User: A glutamate partway along one of the target's helices is touched by both CDR-H1 and CDR-H3 of this antibody Fv. The target is a Pseudomonas antitoxin Xre/MbcA/ParS-like toxin-binding domain-containing protein, possibly just one domain of it.

Target sequence: MAKNANHWEQEAQRTLRVVETMDYATSVFGNRGLAARWMHQPARGLNRRTPIELVLTDRDGCEAVLNYLGRIEYGVYC

Starting antibody: VH: EVKLVESGGGLVKPGGSLKLSCTASGIDYDNVEQSWVRQIPEKRLEWVASIRRGGKIFYPDSVKGRFTISRDNVRNILYLQMSSLRSEDTALYYCARNALLYYWGQGTLVTVSS VL: DIVMTQAAFSNPVTLGTSASISCRSTKSLVDSDGNTDLYWYLQKPGQSPQLLIYQLTNRISGVPDRFSSSGSGTDFTLRISRVEAEDVGVYYCAQKYNNRLTFGGGTKLEIK

Co-folded model of the target and the binder:
């Protein structure tokens, strides 16, 4: 029982951010392969950072990626 | 600590209506996929509604047209409006968060009986 | 919709031995990229379901490595090595095709 619950929660949160973002990207691009490629390439709307780097960093990075995907989905480009 | 708490269950007659709420606290990010899943008295799990970050909504045919999922992202409340209730809608209703259904509440019981 | 089928009960197992729980789908869960969207949940007595495995083989953080999952297109197995008393409960497989989630009927793990 002496497992570090805070450590596991942090790892789970990172996993959940990646999965949620990939699921949304797949819906936006219509294809998991397209979404995966997009996640791993620098994006103009993210100041040339990769979506996956931002998602793995923290909540704010993940929110930036999800907001950018929302703009792509509804046709609002920066 | 993430905590989901359902409320609004109760006893209702067939044809009646009921609105469930799910309050989320301790969440790191509030614009994730959110779902309602019910557990039928014989322990069967059945998905009944989801709403994605972008607002797209999905239902199985068993409840489509009778149930409406909605949310208040400011207050972190998820809703399920149920109408035209039938005896087969009797179940424990859970809310769940993210696309993996990682977080679940304790459930709220809905009983549809004459 | 895709139907997920499980037996209601596993064969009872002795503590410390292995158990296997089977799940079948009416349609292949392998997507065009070779990924398989199969999930396993455990519901312990009196508790809400908890996620164990996502995308066929990935354990969620905190799940012991004595839990493993494998399968092909329509046939899936959750294997629990060195079964402990805390593993008692009902195991559900699930899939999420086209945003439409379906669960198996659940398999109750019993200890001799």
């Amino acid at each position: 029982m002496a497992k570090n619950a805070n450590h596991w929660e942090q790892e789970a949160q990172r996993t959940l951010r990646v999965v949620e973002t990939m699921d949304y990207a797949t819906s936006v691009f219509g294809n998991r392969g397209l979404a995966a490629r997009w996640m791993h390439q620098p994006a103009r709307g993210l100041n040339r950072r990769t979506p996956i780097e931002l998602v793995l960093t923290d909540r704010d990075g993940c929110e930036a990626v999800l907001n950018y995907l929302g703009r792509i989905e509804y046709g609002v480009y920066c | 600590e993430v905590k989901l708490v359902e409320s609004g269950g109760g006893l209702v007659k067939p044809g009646g209506s009921l609105k469930l709420s799910c309050t989320a606290s301790g969440i790191d990010y509030d614009n994730v996929e959110q779902s309602w899943v019910r557990q039928i008295p014989e322990k069967r799990l059945e998905w009944v509604a989801s709403i994605r970050r972008g607002g797209k909504i999905f239902y199985p045919d068993s409840v489509k047209g009778r149930f409406t999922i909605s949310r208040d992202n400011v207050r972190n409340i998820l809703y399920l409006q149920m109408s035209s209730l039938r005896s087969e809608d009797t179940a424990l209703y859970y809310c769940a968060r993210n696309a993996l259904l990682y977080y679940w509440g304790q459930g709220t019981l809905v009983t549809v009986s004459s | 919709d895709i139907v997920m089928t499980q037996a209601a009960f596993s064969n009872p197992v002795t503590l410390g031995t292995s158990a296997s729980i089977s799940c079948r789908s009416t349609k292949s869960l392998v997507d065009s990229d070779g990924n398989t969207d199969l999930y396993w949940y455990l519901q312990k007595p009196g508790q809400s379901p908890q996620l164990l495995i996502y995308q066929l083989t990935n354990r969620i953080s905190g799940v012991p490595d004595r839990f493993s999952s494998s399968g092909s297109g329509t046939d899936f197995t959750l294997r629990i090595s060195r079964v402990e008393a805390e593993d008692v409960g009902v195991y559900y497989c699930a899939q999420k095709y086209n945003n439409r989630l379906t669960f198996g009927g659940g398999t109750k793990l019993e200890i001799k």

How should I read the site?

Advisor: All structures and outcomes here are model predictions, untested by experiment. Numbering runs sequentially along each chain, and antibody residues are marked heavy-chain or light-chain. That glutamate is the target's Glu20, on a mostly helical face that mixes charges with hydrophobic side chains such as Leu16, Val19 and Leu66. Each mutant is compared with the baseline, the best design so far.

User: What happens with heavy-chain Tyr29Arg plus light-chain Tyr54Gly?

Advisor: The mutant ranks far lower. In the baseline, the CDR-H1 tyrosine rests against target Arg59 and Leu66, and the light-chain framework tyrosine covers target Thr15. The mutant has no reliable pose. Losing either ring could matter, as could bringing a positive charge near Arg59.

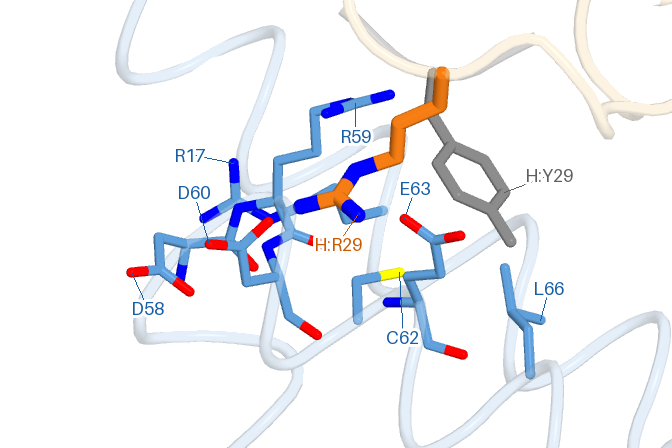
Heavy-chain Tyr29Arg overlaid on the baseline pose near target Arg59 and Leu66, with the old side chain gray, the new one orange and target residues blue. Here and below, any dashes link polar atoms that lie close in one sampled model; the text goes by what most predictions agree on, which may be fewer bonds.

User: And light-chain Gln55Asp?

Advisor: It is predicted to be neutral. This CDR-L2 glutamine only grazes target Arg32, and the aspartate, despite its complementary charge, makes no lasting contact. The baseline stays.

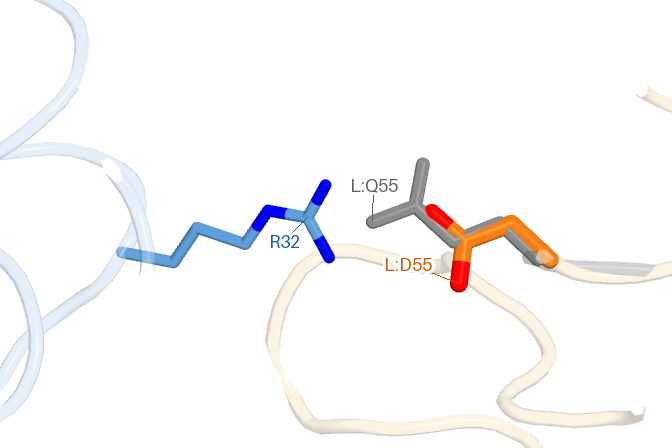
Light-chain Gln55Asp with target Arg32.

User: What about heavy-chain Lys56Arg?

Advisor: Its rank is essentially unchanged, so lysine stays. Both side chains form a salt bridge from CDR-H2 to target Glu73, and arginine adds a hydrogen bond to Ser27. Losses elsewhere, including light-chain salt bridges to target Arg32, may offset that gain.

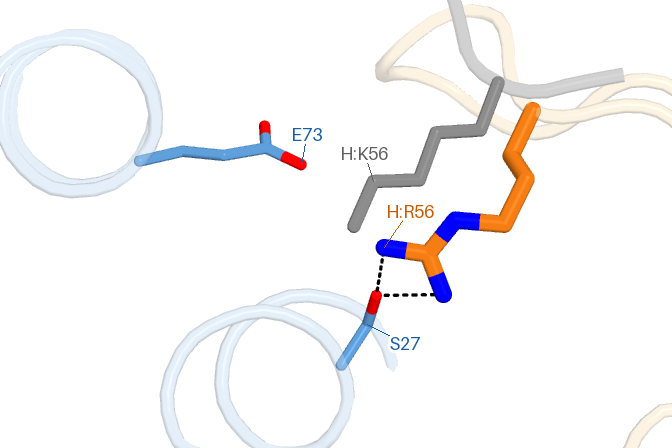
Heavy-chain Lys56Arg with target Ser27 and Glu73.

User: How does heavy-chain Tyr102Leu fare?

Advisor: It is predicted to be deleterious. The CDR-H3 tyrosine lies against target Ala12 and Leu16, whereas the leucine mutant cannot be placed with confidence. Hydrophobicity alone seems insufficient here, perhaps because a broad ring covers the helix better.

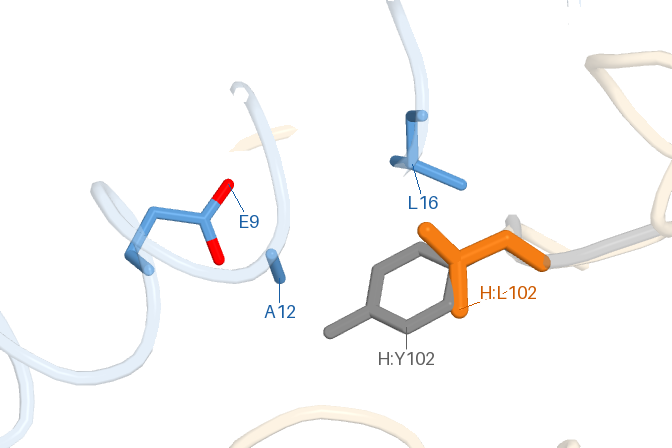
Heavy-chain Tyr102Leu overlaid on the baseline pose, with target Glu9, Ala12 and Leu16.

User: Suppose heavy-chain Arg53Phe comes with light-chain Asp33Ser.

Advisor: The pair is predicted to be neutral and is not kept. In CDR-H2, phenylalanine retains arginine's packing against target Tyr24 and Leu66 but cannot hydrogen-bond to Asn67. In CDR-L1, serine touches target Arg32 and bonds to the Gly33 backbone just as aspartate does, suggesting that these contacts need no charge.

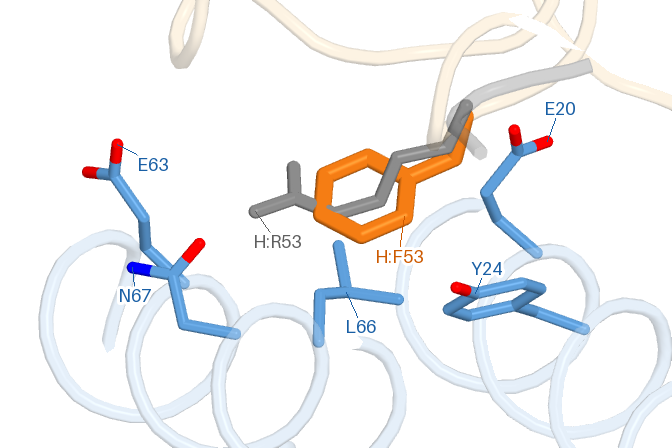
Heavy-chain Arg53Phe with target Tyr24, Leu66 and Asn67.

User: What about heavy-chain Asn98Ile with light-chain Tyr54Asp?

Advisor: This mutant ranks far lower. The CDR-H3 asparagine only brushes target Leu16 and Glu20, while the tyrosine covers Thr15. No dependable pose emerges after the change. Trading the ring for a short acid may remove useful packing, but the isoleucine could also be responsible.

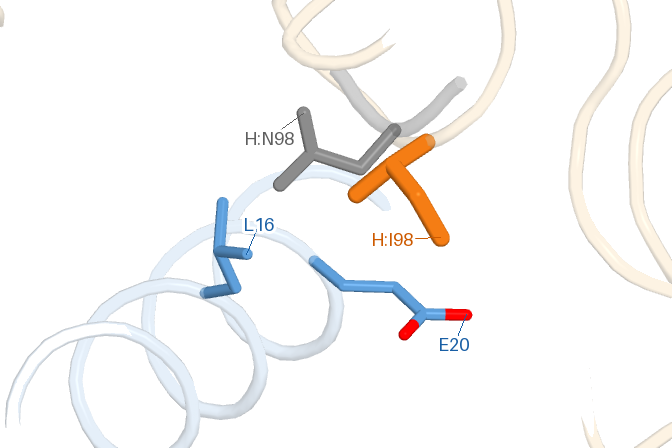
Heavy-chain Asn98Ile with target Leu16 and Glu20.

User: And heavy-chain Asp28Phe with light-chain Asp33Ser?

Advisor: They rank level with the baseline, which stays. The CDR-H1 phenylalanine preserves aspartate's packing and backbone hydrogen bond with target Arg59, plausibly because a main-chain bond tolerates different side chains. The serine keeps its bond to target Gly33, though this time without packing against Arg32.

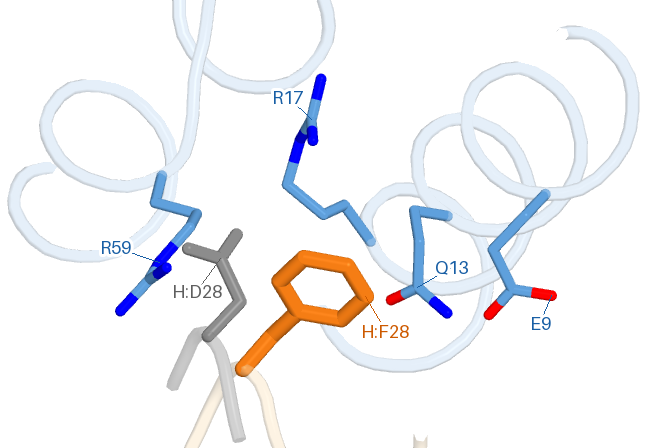
Heavy-chain Asp28Phe with target Arg17 and Arg59.

User: What do heavy-chain Asp28Glu and Asp30Pro do together?

Advisor: The predicted effect is neutral, so neither is carried forward. The longer glutamate reaches target Arg17 for a salt bridge and still holds Arg59. Neither residue at heavy-chain position 30 contacts the target consistently. Meanwhile heavy-chain Arg53 loses its bond to target Asn67, which may cancel the gain.

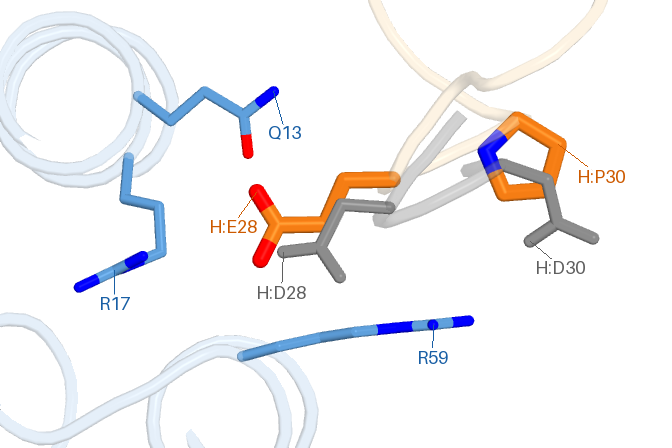
Heavy-chain Asp28Glu and Asp30Pro with target Gln13, Arg17 and Arg59.

User: How about heavy-chain Arg53Ser?

Advisor: It ranks far higher and becomes the baseline. Arginine lies across target Tyr24 and Leu66 and bonds to Asn67. Serine still touches Tyr24, but its hydroxyl can hydrogen-bond to Glu20. Heavy-chain Asn31 takes over the Leu66 and Asn67 contacts, and heavy-chain Arg52 settles against target Ser27. A small polar residue seems to give the neighboring side chains room to fit.

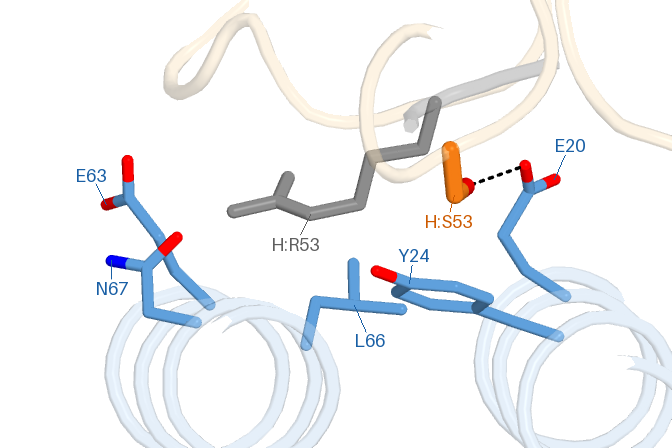
Heavy-chain Arg53Ser with target Glu20, Tyr24, Leu66 and Asn67.

User: From there, what about heavy-chain Asp28Glu plus light-chain Asn35Tyr?

Advisor: The combination is predicted to be beneficial, and both mutations join the baseline. In this setting the aspartate only rests against target Arg59, while glutamate adds a backbone hydrogen bond there and a salt bridge to Arg17. The CDR-L1 tyrosine meets target Arg32 as asparagine does, but offers a broader surface. The gain comes even though light-chain Asp37 loses its salt bridge to Arg32, and cannot be assigned to either mutation alone.

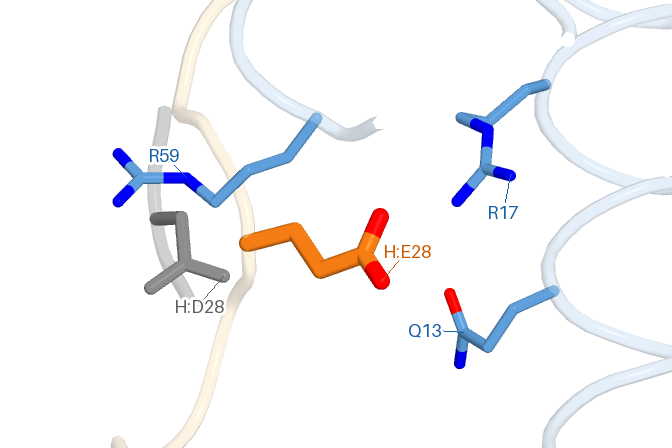
Heavy-chain Asp28Glu with target Gln13, Arg17 and Arg59.

User: What does light-chain Tyr54Pro do?

Advisor: It is predicted to be strongly deleterious. The tyrosine now covers target Thr15 and Val19, while proline scarcely reaches Thr15. Heavy-chain Leu100 also loses target Leu16, and the Arg17 salt bridge disappears. This single mutation suggests that the ring supports the wider interface, although proline may also distort the framework backbone.

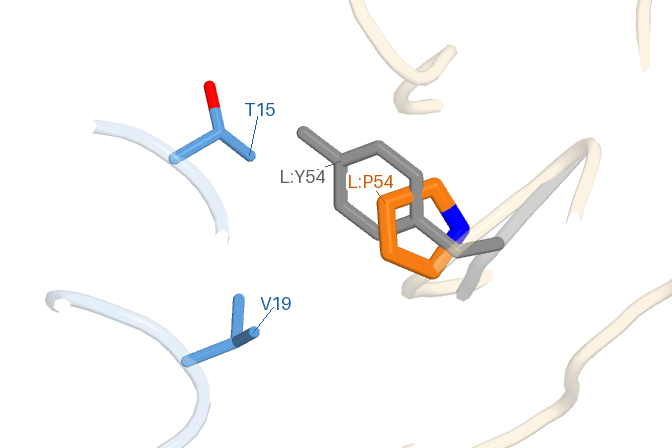
Light-chain Tyr54Pro with target Thr15 and Val19.

User: And heavy-chain Arg52Lys?

Advisor: The mutant ranks lower. This CDR-H2 arginine lies against target Tyr24 and Ser27, hydrogen-bonds to Ser27 and forms a salt bridge with Glu73. Lysine gives these up to pair with target Asp23. The reach and flat shape of the guanidinium group probably matter beyond its charge.

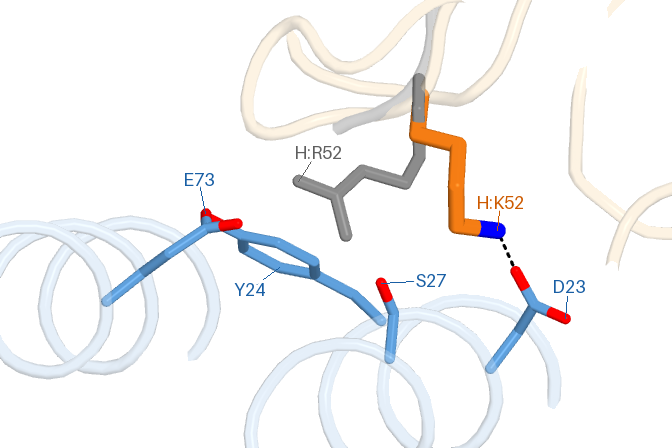
Heavy-chain Arg52Lys with target Asp23, Tyr24, Ser27 and Glu73.

User: What about heavy-chain Ser53Thr with Tyr102Phe in the same chain?

Advisor: Together they are predicted to be deleterious. Threonine keeps serine's contacts with target Glu20 and Tyr24, while phenylalanine holds Leu16 but loses Ala12. Heavy-chain Arg52 leaves target Tyr24, Ser27 and Glu73 for Asp23. Threonine's extra methyl may crowd it, but the missing tyrosine hydroxyl could also contribute.

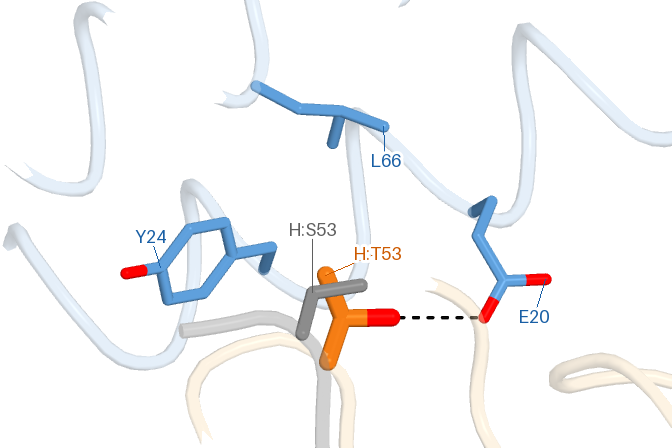
Heavy-chain Ser53Thr with target Glu20, Tyr24 and Leu66.

User: How do heavy-chain Val32His and Gly54Phe fare?

Advisor: They rank far below the baseline. The CDR-H1 valine sits against target Glu20, which histidine hardly touches. In CDR-H2, glycine's backbone bond to target Tyr74 gives way to phenylalanine packing against Tyr24, Leu66, Asn67 and Gly70. Heavy-chain Ser53 loses its hold on Glu20 and Tyr24, so the added bulk may displace more useful contacts, though either mutation could be the cause.

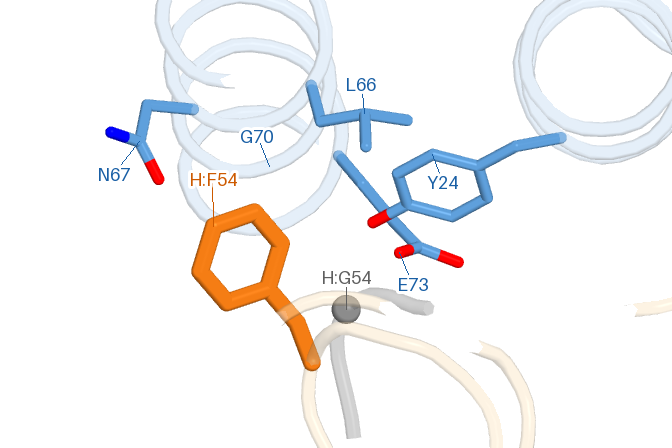
Heavy-chain Gly54Phe with target Tyr24, Leu66, Asn67 and Gly70.

User: And heavy-chain Asp30Pro with Ser53Arg?

Advisor: This mutant also ranks far lower. Proline drops aspartate's faint contact with target Glu63. Arginine regains Leu66 and Asn67 and adds a salt bridge to Glu63, but gives up the Glu20 bond, while heavy-chain Asn31 loses Leu66. Given the earlier gain from serine alone, arginine is the likelier cause, although proline may contribute.

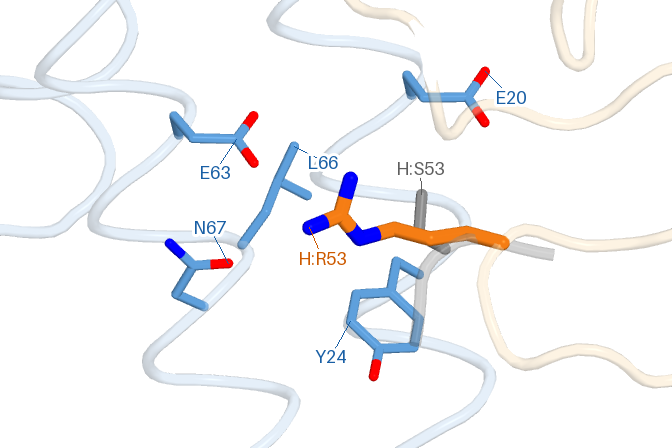
Heavy-chain Ser53Arg with target Glu20, Tyr24, Glu63, Leu66 and Asn67.

User: What happens with light-chain Tyr54Trp and Lys96Met?

Advisor: The predicted effect is strongly deleterious. In the baseline, the tyrosine covers target Thr15 and Val19, and the CDR-L3 lysine pairs with target Asp23. The mutant's pose is too uncertain to assign contacts. Tryptophan may be too large, and uncharged methionine cannot make the salt bridge, but their effects are not separable.

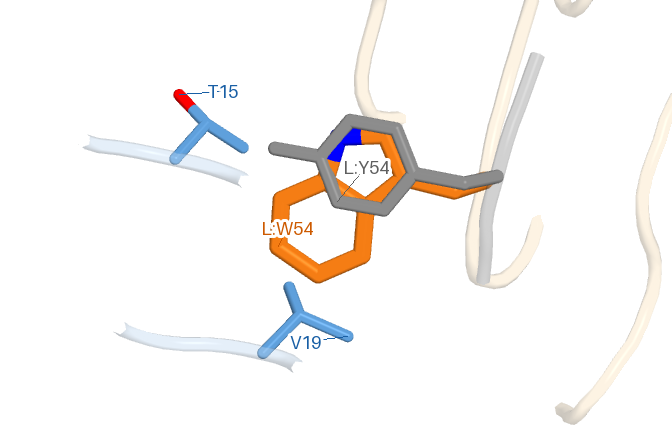
Light-chain Tyr54Trp with target Thr15 and Val19.

User: What about heavy-chain Tyr29Phe with light-chain Ile60Phe?

Advisor: The mutant ranks higher, and both mutations are kept. Heavy-chain Phe29 loses tyrosine's contact with target Arg17 but stays against Arg59, Cys62, Glu63 and Leu66, so the hydroxyl appears dispensable. In CDR-L2, the new ring retains isoleucine's contacts with target Ala12 and Thr15 and extends to Leu16. Light-chain Ser61 also gains a bond to the target's Trp8 backbone. Better hydrophobic coverage may explain the gain, but neither mutation is isolated.

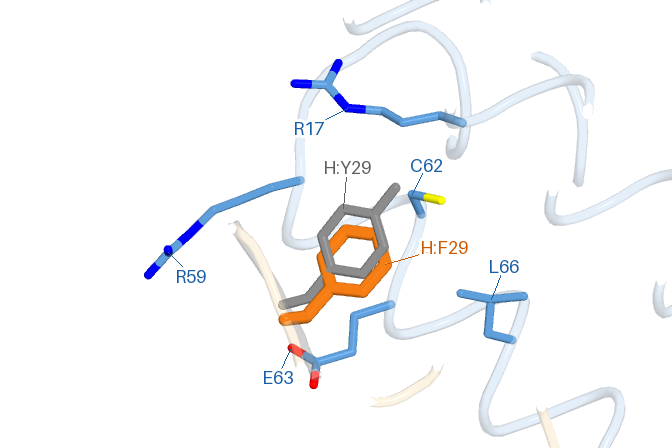
Heavy-chain Tyr29Phe with target Arg17, Arg59, Cys62, Glu63 and Leu66.

User: Which design is best overall?

Advisor: That last mutant, which ranks far higher than the start and has a confidently predicted interface. It carries heavy-chain Asp28Glu, Tyr29Phe and Arg53Ser, plus light-chain Asn35Tyr and Ile60Phe.

Final sequence: VH: EVKLVESGGGLVKPGGSLKLSCTASGIEFDNVEQSWVRQIPEKRLEWVASIRSGGKIFYPDSVKGRFTISRDNVRNILYLQMSSLRSEDTALYYCARNALLYYWGQGTLVTVSS VL: DIVMTQAAFSNPVTLGTSASISCRSTKSLVDSDGYTDLYWYLQKPGQSPQLLIYQLTNRFSGVPDRFSSSGSGTDFTLRISRVEAEDVGVYYCAQKYNNRLTFGGGTKLEIK

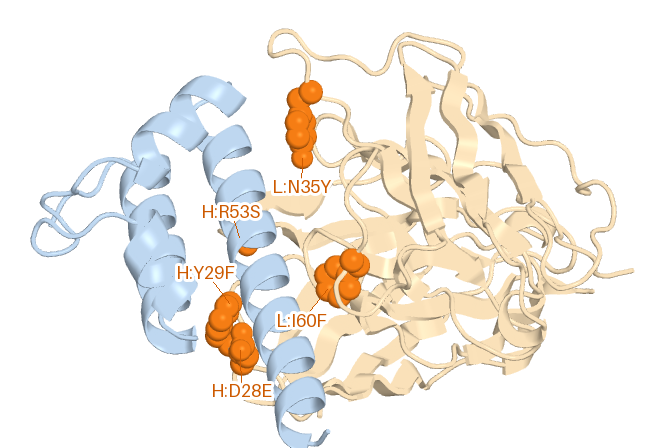
The final complex, with the target pale blue, the antibody pale orange and side chains that differ from the start as orange spheres.

User: So what does this target want from a binder?

Advisor: The predictions favor a small polar residue beside target Glu20 and Tyr24, with serine at heavy-chain position 53 giving the clearest single gain. Next to it, they prefer heavy-chain Arg52 reaching target Ser27 and Glu73, while heavy-chain position 56 accepts lysine or arginine.

They also favor hydrophobic cover along the target helix from Ala12 to Val19, supplied by light-chain Tyr54 and Phe60 and heavy-chain Leu100 and Tyr102. Heavy-chain Phe29 covers the patch around target Leu66. Salt bridges from heavy-chain Glu28 to target Arg17 and from light-chain Lys96 to target Asp23 complete the best design, as does light-chain Tyr35 against target Arg32, though their individual value is unresolved.

The predictions argue against replacing light-chain Tyr54, heavy-chain Tyr102 or heavy-chain Arg52, and against bulk at heavy-chain positions 53 and 54, although some of that evidence comes from paired mutations. An extra salt bridge or packing contact does not appear worthwhile when it dislodges the residues around target Glu20 and Tyr24.